Engineer: The target is a DsbA family oxidoreductase from Ruoffia tabacinasalis: MEIGFFHNSVCSYCYIQSRRLQEILKKFPEATVKHRSFPLNLHSEDPKSSVNAQEREDVVAMWKRANRVDEEKRFNVEALESGAEFVKPTSYMAEKALKAASKVSDERTLWALSDAIQKAYFENLLDISDINVLESIIQSFDIDLEAWREAFQDASLDEEMNRDFDRAESFDIDYIPALVVNGESVIKGALRTQLVQEKLNNIRQS

The starting design is a 68-residue minibinder: MRSLTESLARLLEEAKDADEDELEARLATFFNNAALVDFDRVREAIADEDEEEAIEIVDEAEKRLEER

How does it sit?

Analyst: All structures and binding outcomes here are computed, not measured. The binder's second helix runs along target Tyr13, Tyr175 and the loop from Gly189 to Leu191. Its first helix meets target Asp172, Asp174, Tyr175 and Lys188, and its third rests against target Arg65.

Engineer: True or false: Ala25Gly + Thr29Ala is predicted to outperform the starting design.

Analyst: True, and it becomes the running best. In this second-helix pair, Gly25 trades packing on target Leu191 for a backbone hydrogen bond with Ala190. Ala29 gives up threonine's bond to Ala190 but still packs on target Tyr175 and Gly189. Smaller side chains may let the helix settle closer, though their contributions can't be separated here.

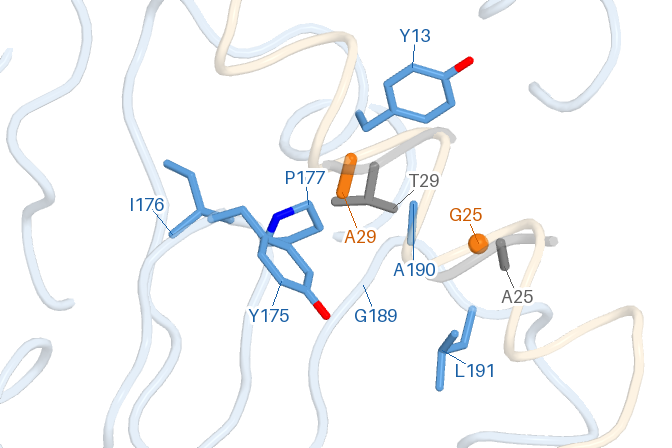
Ala25Gly + Thr29Ala near target Tyr175, Gly189, Ala190 and Leu191, with old side chains gray, new ones orange and target residues blue. Only one of the repeated predictions is pictured each time, with dashes for its possible hydrogen bonds; the discussion ignores those that don't recur across predictions.

Engineer: Would I regret ordering Glu22Asn + Phe30Tyr?

Analyst: Probably; predicted binding is far worse. Glu22 had packed on target Leu191 and Leu195 and formed a salt bridge with Lys199, while Phe30 lay against target Tyr175. The variant has no reliable pose, so its contacts are unknown and either substitution could be responsible.

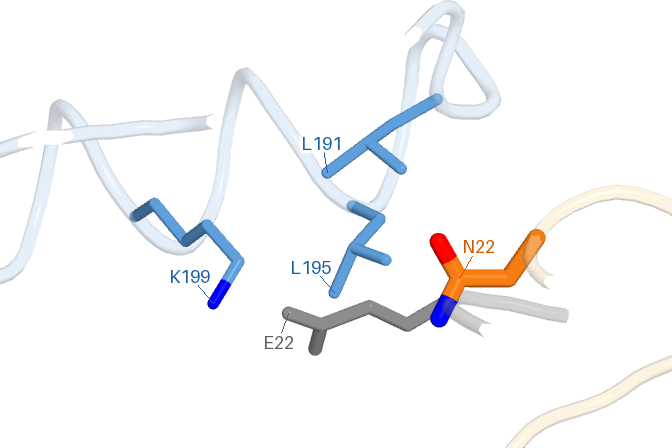
Glu22Asn with target Leu191, Leu195 and Lys199.

Engineer: Does Glu22Val + Asn32Met make a weaker binder?

Analyst: Yes, it is predicted to be weaker. Short, neutral Val22 loses the salt bridge and only grazes the target's two leucines. Further along the helix, Met32 keeps target Tyr13 and reaches Met62, but drops asparagine's hydrogen bond to Ser12. Either change could carry the cost.

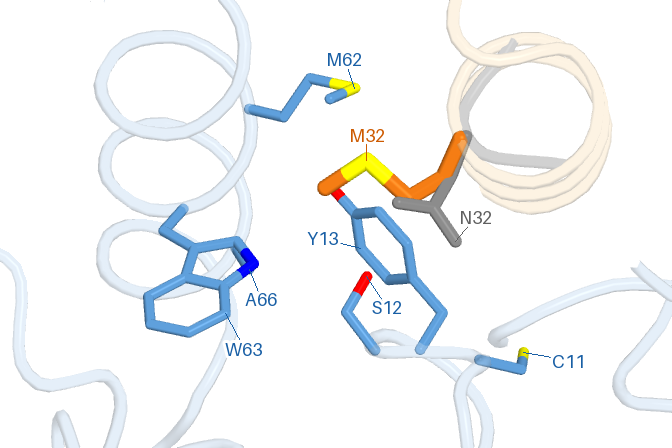
Asn32Met with target Ser12, Tyr13 and Met62.

Engineer: Judge Ala28Leu + Asn32Ser: does predicted binding drop?

Analyst: No, it climbs, making this the running best. Leu28 keeps alanine's contact with target Tyr13 and extends to Arg65, plausibly burying more nonpolar surface. Ser32 preserves asparagine's contacts with target Ser12 and Tyr13. Binder Asp40 also gains a salt bridge with target Arg65.

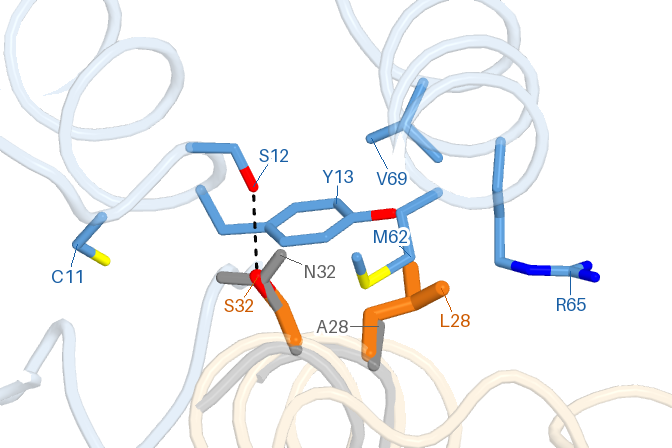
Ala28Leu + Asn32Ser with target Ser12, Tyr13, Arg65 and Val69.

Engineer: Is predicted binding worse or better with Leu36Glu?

Analyst: Worse. Leu36, in the loop after the second helix, only brushes target Met62, and glutamate finds no lasting partner. Binder Ser32, Asn33 and Val37 lose contacts with target Ser12, Ile176 and Asp58, respectively, so leucine may help position this stretch.

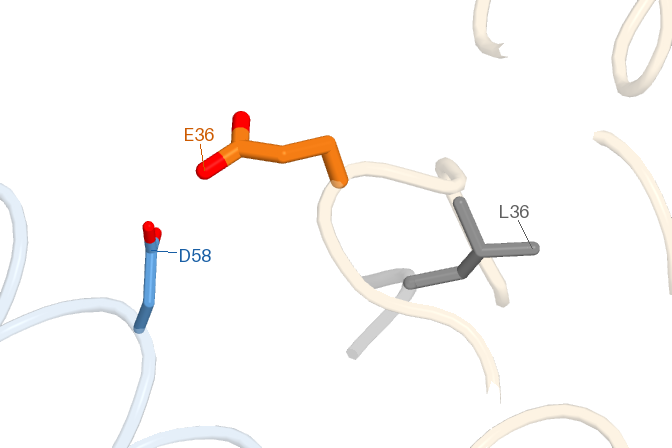
Leu36Glu with target Asp58.

Engineer: Does Phe31Leu make the modelled association less stable?

Analyst: No, more stable, and it joins the running best. Neither side chain at this second-helix position touches the target consistently, so the contacts don't explain the gain. Leucine might pack better within the binder.

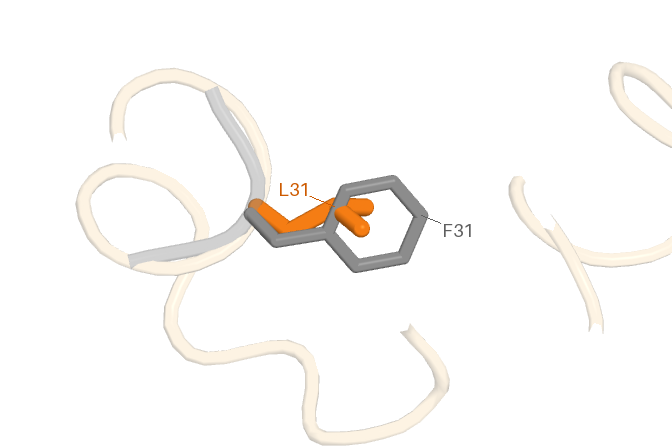
Phe31Leu, with no target residue close enough to draw.

Engineer: True or false: with Leu31 in place, Leu36Glu would outperform the running best.

Analyst: False, it is predicted to underperform. Glutamate again makes no lasting contact where leucine grazed target Met62. The Ser32 and Val37 contacts go as before, and binder Leu28 leaves target Arg65, again suggesting an indirect effect.

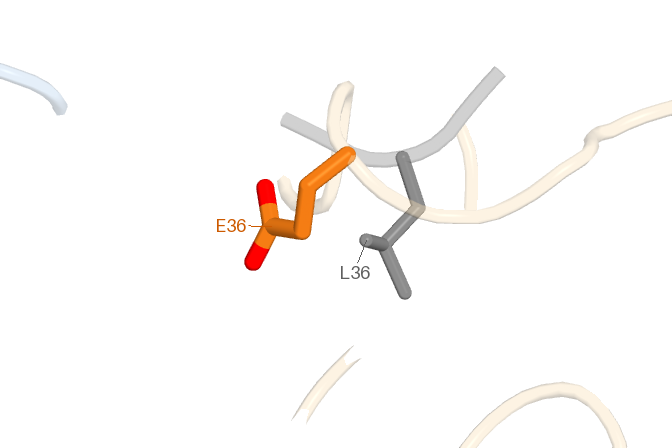
Leu36Glu, with the old binder laid onto the new pose and no target residue close enough to draw.

Engineer: Is Phe30Leu an order I'd regret?

Analyst: Probably; predicted binding gets worse. Leucine still packs on target Tyr175, but binder Leu11 loses that tyrosine, Ser7 its bond to target Asp174, and Leu28 its contact with Arg65. The broader phenylalanine ring may help seat both helices around Tyr175.

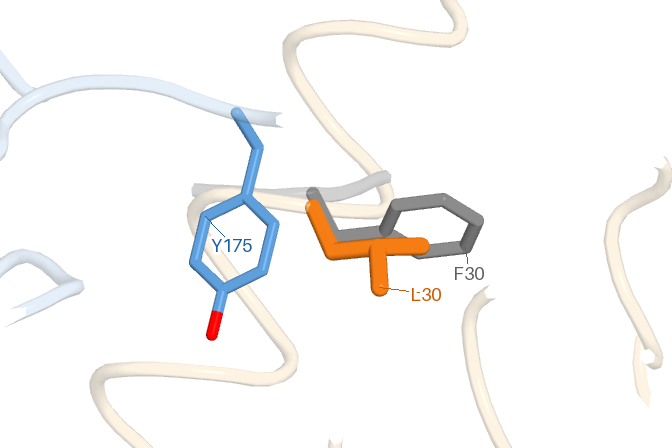
Phe30Leu with target Tyr175.

Engineer: Does Ser7Arg weaken the binder?

Analyst: No, predicted binding is about the same, so Ser7 stays. This first-helix serine hydrogen-bonds to target Asp174. Arginine packs on that residue and bonds to its backbone, but forms no salt bridge despite the opposite charges.

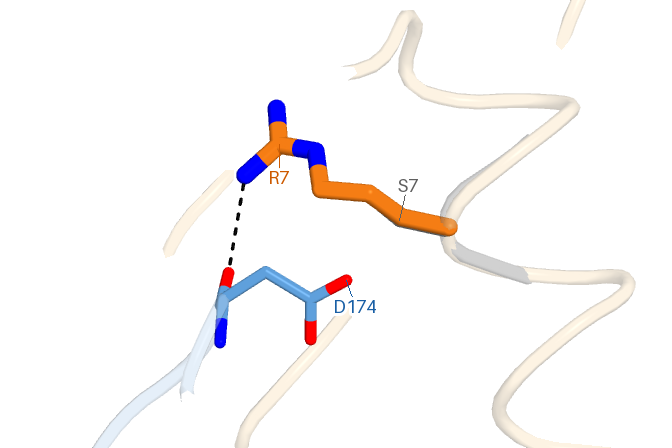
Ser7Arg with target Asp174.

Engineer: Judge Leu28Gln: does binding fall?

Analyst: Yes, it is predicted to fall. In the running best, Leu28 spans target Tyr13, Arg65 and Val69, whereas glutamine keeps only Tyr13. Binder Val37 and Arg68 lose contacts too. A polar amide seems poorly suited to a patch offering a ring, a valine and arginine's carbon chain.

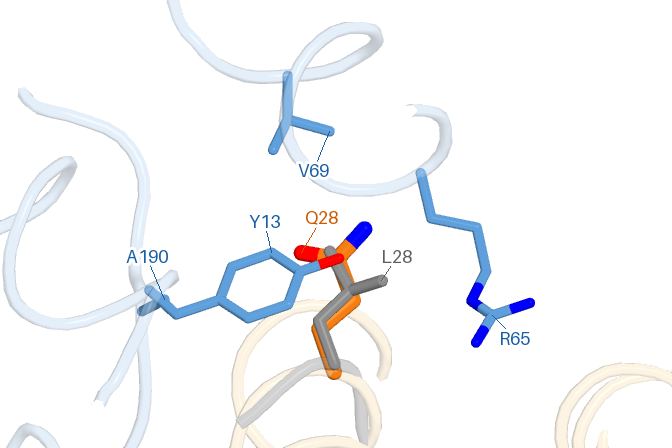
Leu28Gln with target Tyr13, Arg65 and Val69.

Engineer: Is binding expected to be worse or better with Arg26Gln + Ala29Ser?

Analyst: Worse. Gln26 still packs on target Tyr175, but exchanges arginine's hydrogen bond to it and packing on Lys188 for a bond to Lys188's backbone. Ser29 leaves target Gly189 and bonds to Ala190's backbone, while binder Gly25 loses its bond there. A hydroxyl at 29 may hold the helix off this loop, though Gln26 could equally be responsible.

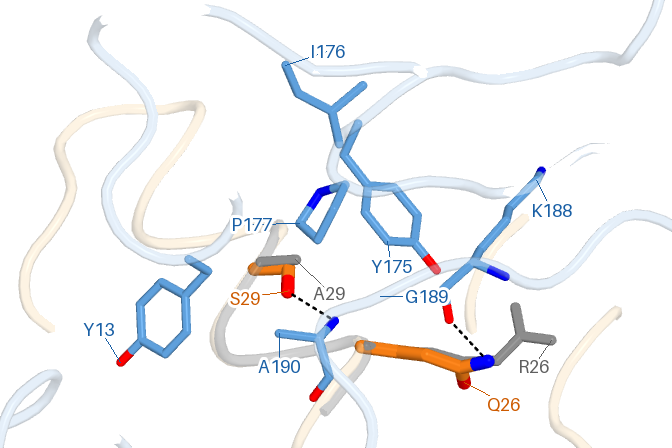
Arg26Gln + Ala29Ser with target Tyr175, Lys188, Gly189 and Ala190.

Engineer: Does Asp40Phe destabilize the association?

Analyst: Yes, in the prediction. Asp40, on the third helix, forms a salt bridge with target Arg65. Phenylalanine makes no lasting contact, so the design apparently gives up a charge pair for nothing in return.

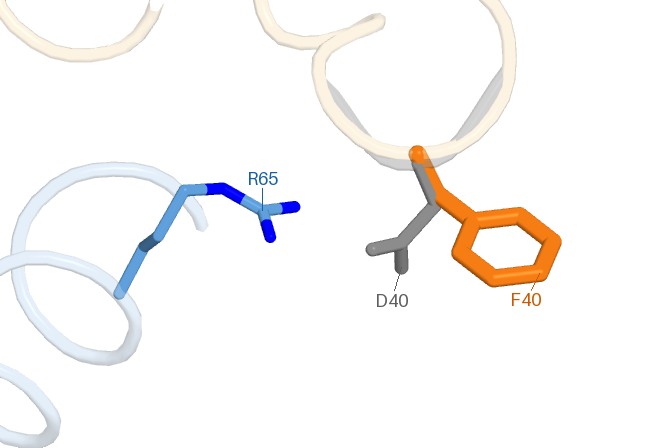
Asp40Phe with target Arg65.

Engineer: True or false: Glu22Lys would beat the running best.

Analyst: False, it is predicted to do far worse. No reliable pose emerges. Lysine puts a positive charge where glutamate paired with target Lys199, so repulsion is plausible. The asparagine and valine designs also lacked this acid and fared poorly, though each had another substitution.

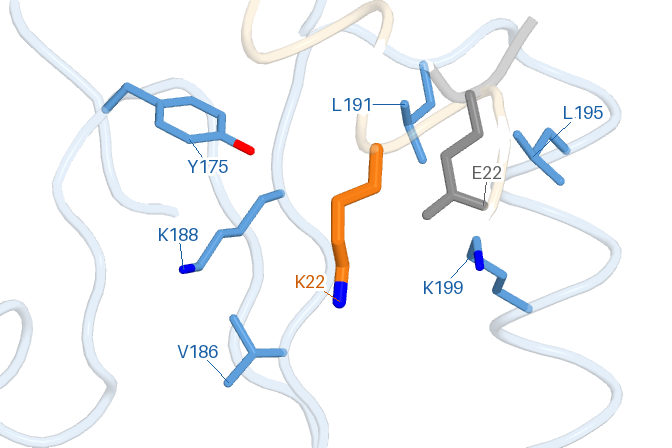
Glu22Lys laid onto the earlier design's pose, with target Leu191, Leu195 and Lys199.

Engineer: Would I regret ordering Gly25Ala?

Analyst: Not really; predicted binding is about level, and Gly25 stays. Alanine swaps the backbone bond with target Ala190 for packing on Leu191, and binder Ala29 loses target Gly189. The tie suggests that Thr29Ala supplied the first design's gain, although the background has since changed.

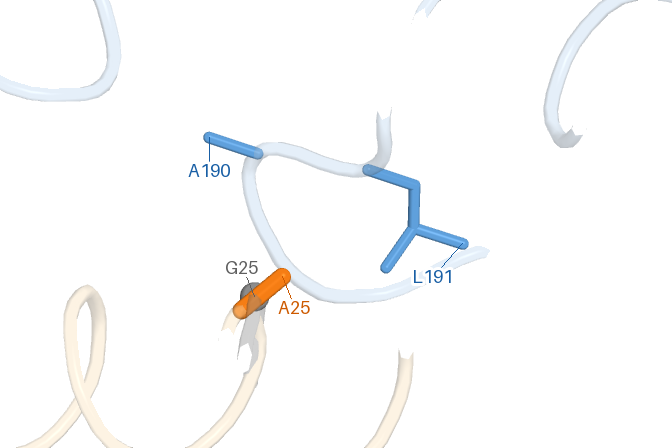
Gly25Ala with target Ala190 and Leu191.

Engineer: Does Ser32Ala + Glu67Ala make it a weaker binder?

Analyst: No, predicted binding is essentially unchanged, and neither is kept. Ala32 still packs on target Tyr13 without the hydrogen bond to Ser12, so that bond looks dispensable. Position 67, on the fourth helix, has no lasting target contact either way.

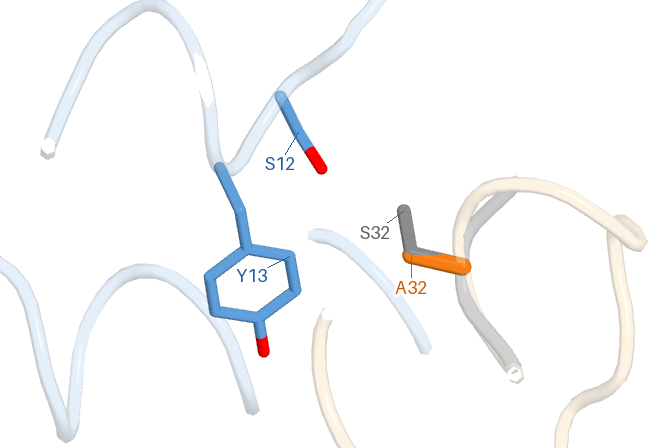
Ser32Ala with target Ser12 and Tyr13.

Engineer: Judge Phe39Tyr + Arg68His: does predicted binding drop?

Analyst: No, it holds steady, and the running best stands. On the third helix, tyrosine packs against target Arg65 as phenylalanine did. Histidine at the binder's tail loses arginine's salt bridge with target Asp58, which seems to matter little, perhaps because chain ends are mobile.

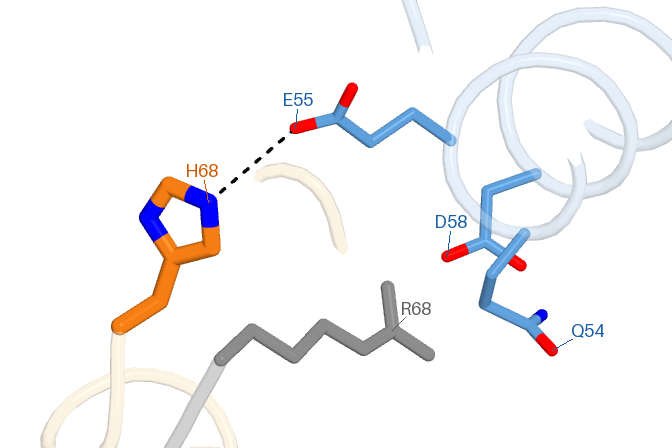
Arg68His with target Gln54, Glu55 and Asp58.

Engineer: Is predicted binding worse or better with Glu24Lys + Gly25Met?

Analyst: Far worse. Lys24 loses glutamate's salt bridge with target Arg192. Met25 keeps the backbone bond and adds packing on target Val69, Ala190, Leu191 and Arg192, but binder Arg26 loses its hydrogen bond to Tyr175 and its packing on Lys188. Charge reversal, crowding or both could outweigh the added contact.

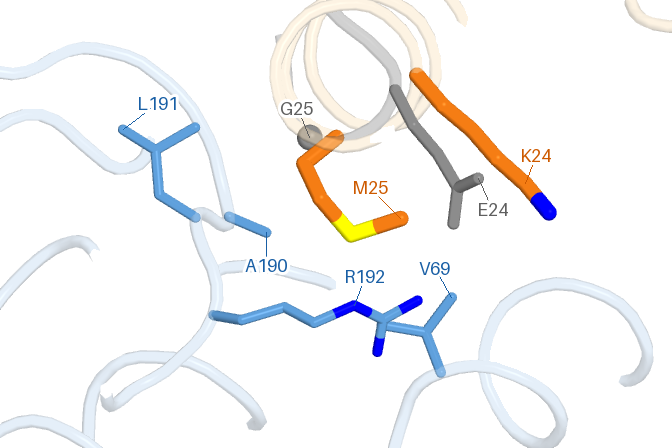
Glu24Lys + Gly25Met with target Val69, Ala190, Leu191 and Arg192.

Engineer: Does Leu36Gln make the association less stable?

Analyst: Yes, the modelled association is far less stable. Glutamine skims target Lys88 instead of Met62, and binder Asp40 and Arg68 lose their salt bridges with target Arg65 and Asp58. Since glutamine is neutral, losing leucine's nonpolar bulk fits all the results here better than charge does. The contacts don't fully explain so large a drop.

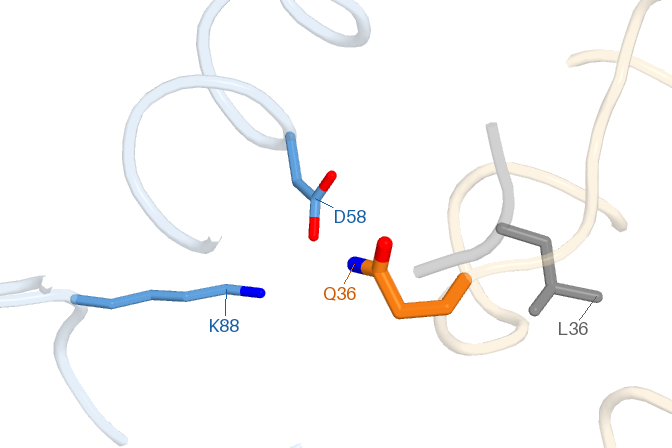
Leu36Gln with target Asp58 and Lys88.

Engineer: Which design is best overall?

Analyst: The one carrying Ala25Gly + Ala28Leu + Thr29Ala + Phe31Leu + Asn32Ser: MRSLTESLARLLEEAKDADEDELEGRLLAFLSNAALVDFDRVREAIADEDEEEAIEIVDEAEKRLEER

It is predicted to bind far better than the start, with a confidently modelled interface.

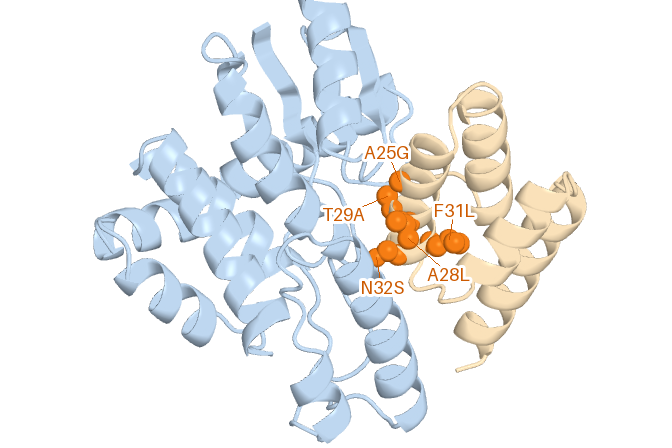
The final complex, with the target pale blue, the binder pale orange and side chains that differ from the start as orange spheres.

Engineer: What does this target want from a binder?

Analyst: The predictions favor a closely seated second helix: glycine or alanine at binder position 25, alanine at 29, and leucine at 28 against target Tyr13, Arg65 and Val69. Around target Tyr175, they favor Phe30, alongside Arg26 and the untested Leu11 and Asn33. Binder acids should face target bases: Glu22 with Lys199, Asp40 with Arg65 and, less certainly, Glu24 with Arg192. Leucine is preferred at 31 and 36 despite little direct contact, while 7, 32, 39, 67 and 68 tolerate the replacements tried.

They disfavor removing or reversing those acids, polar side chains at 28 or 36, and possibly bulk at 25 or a hydroxyl at 29.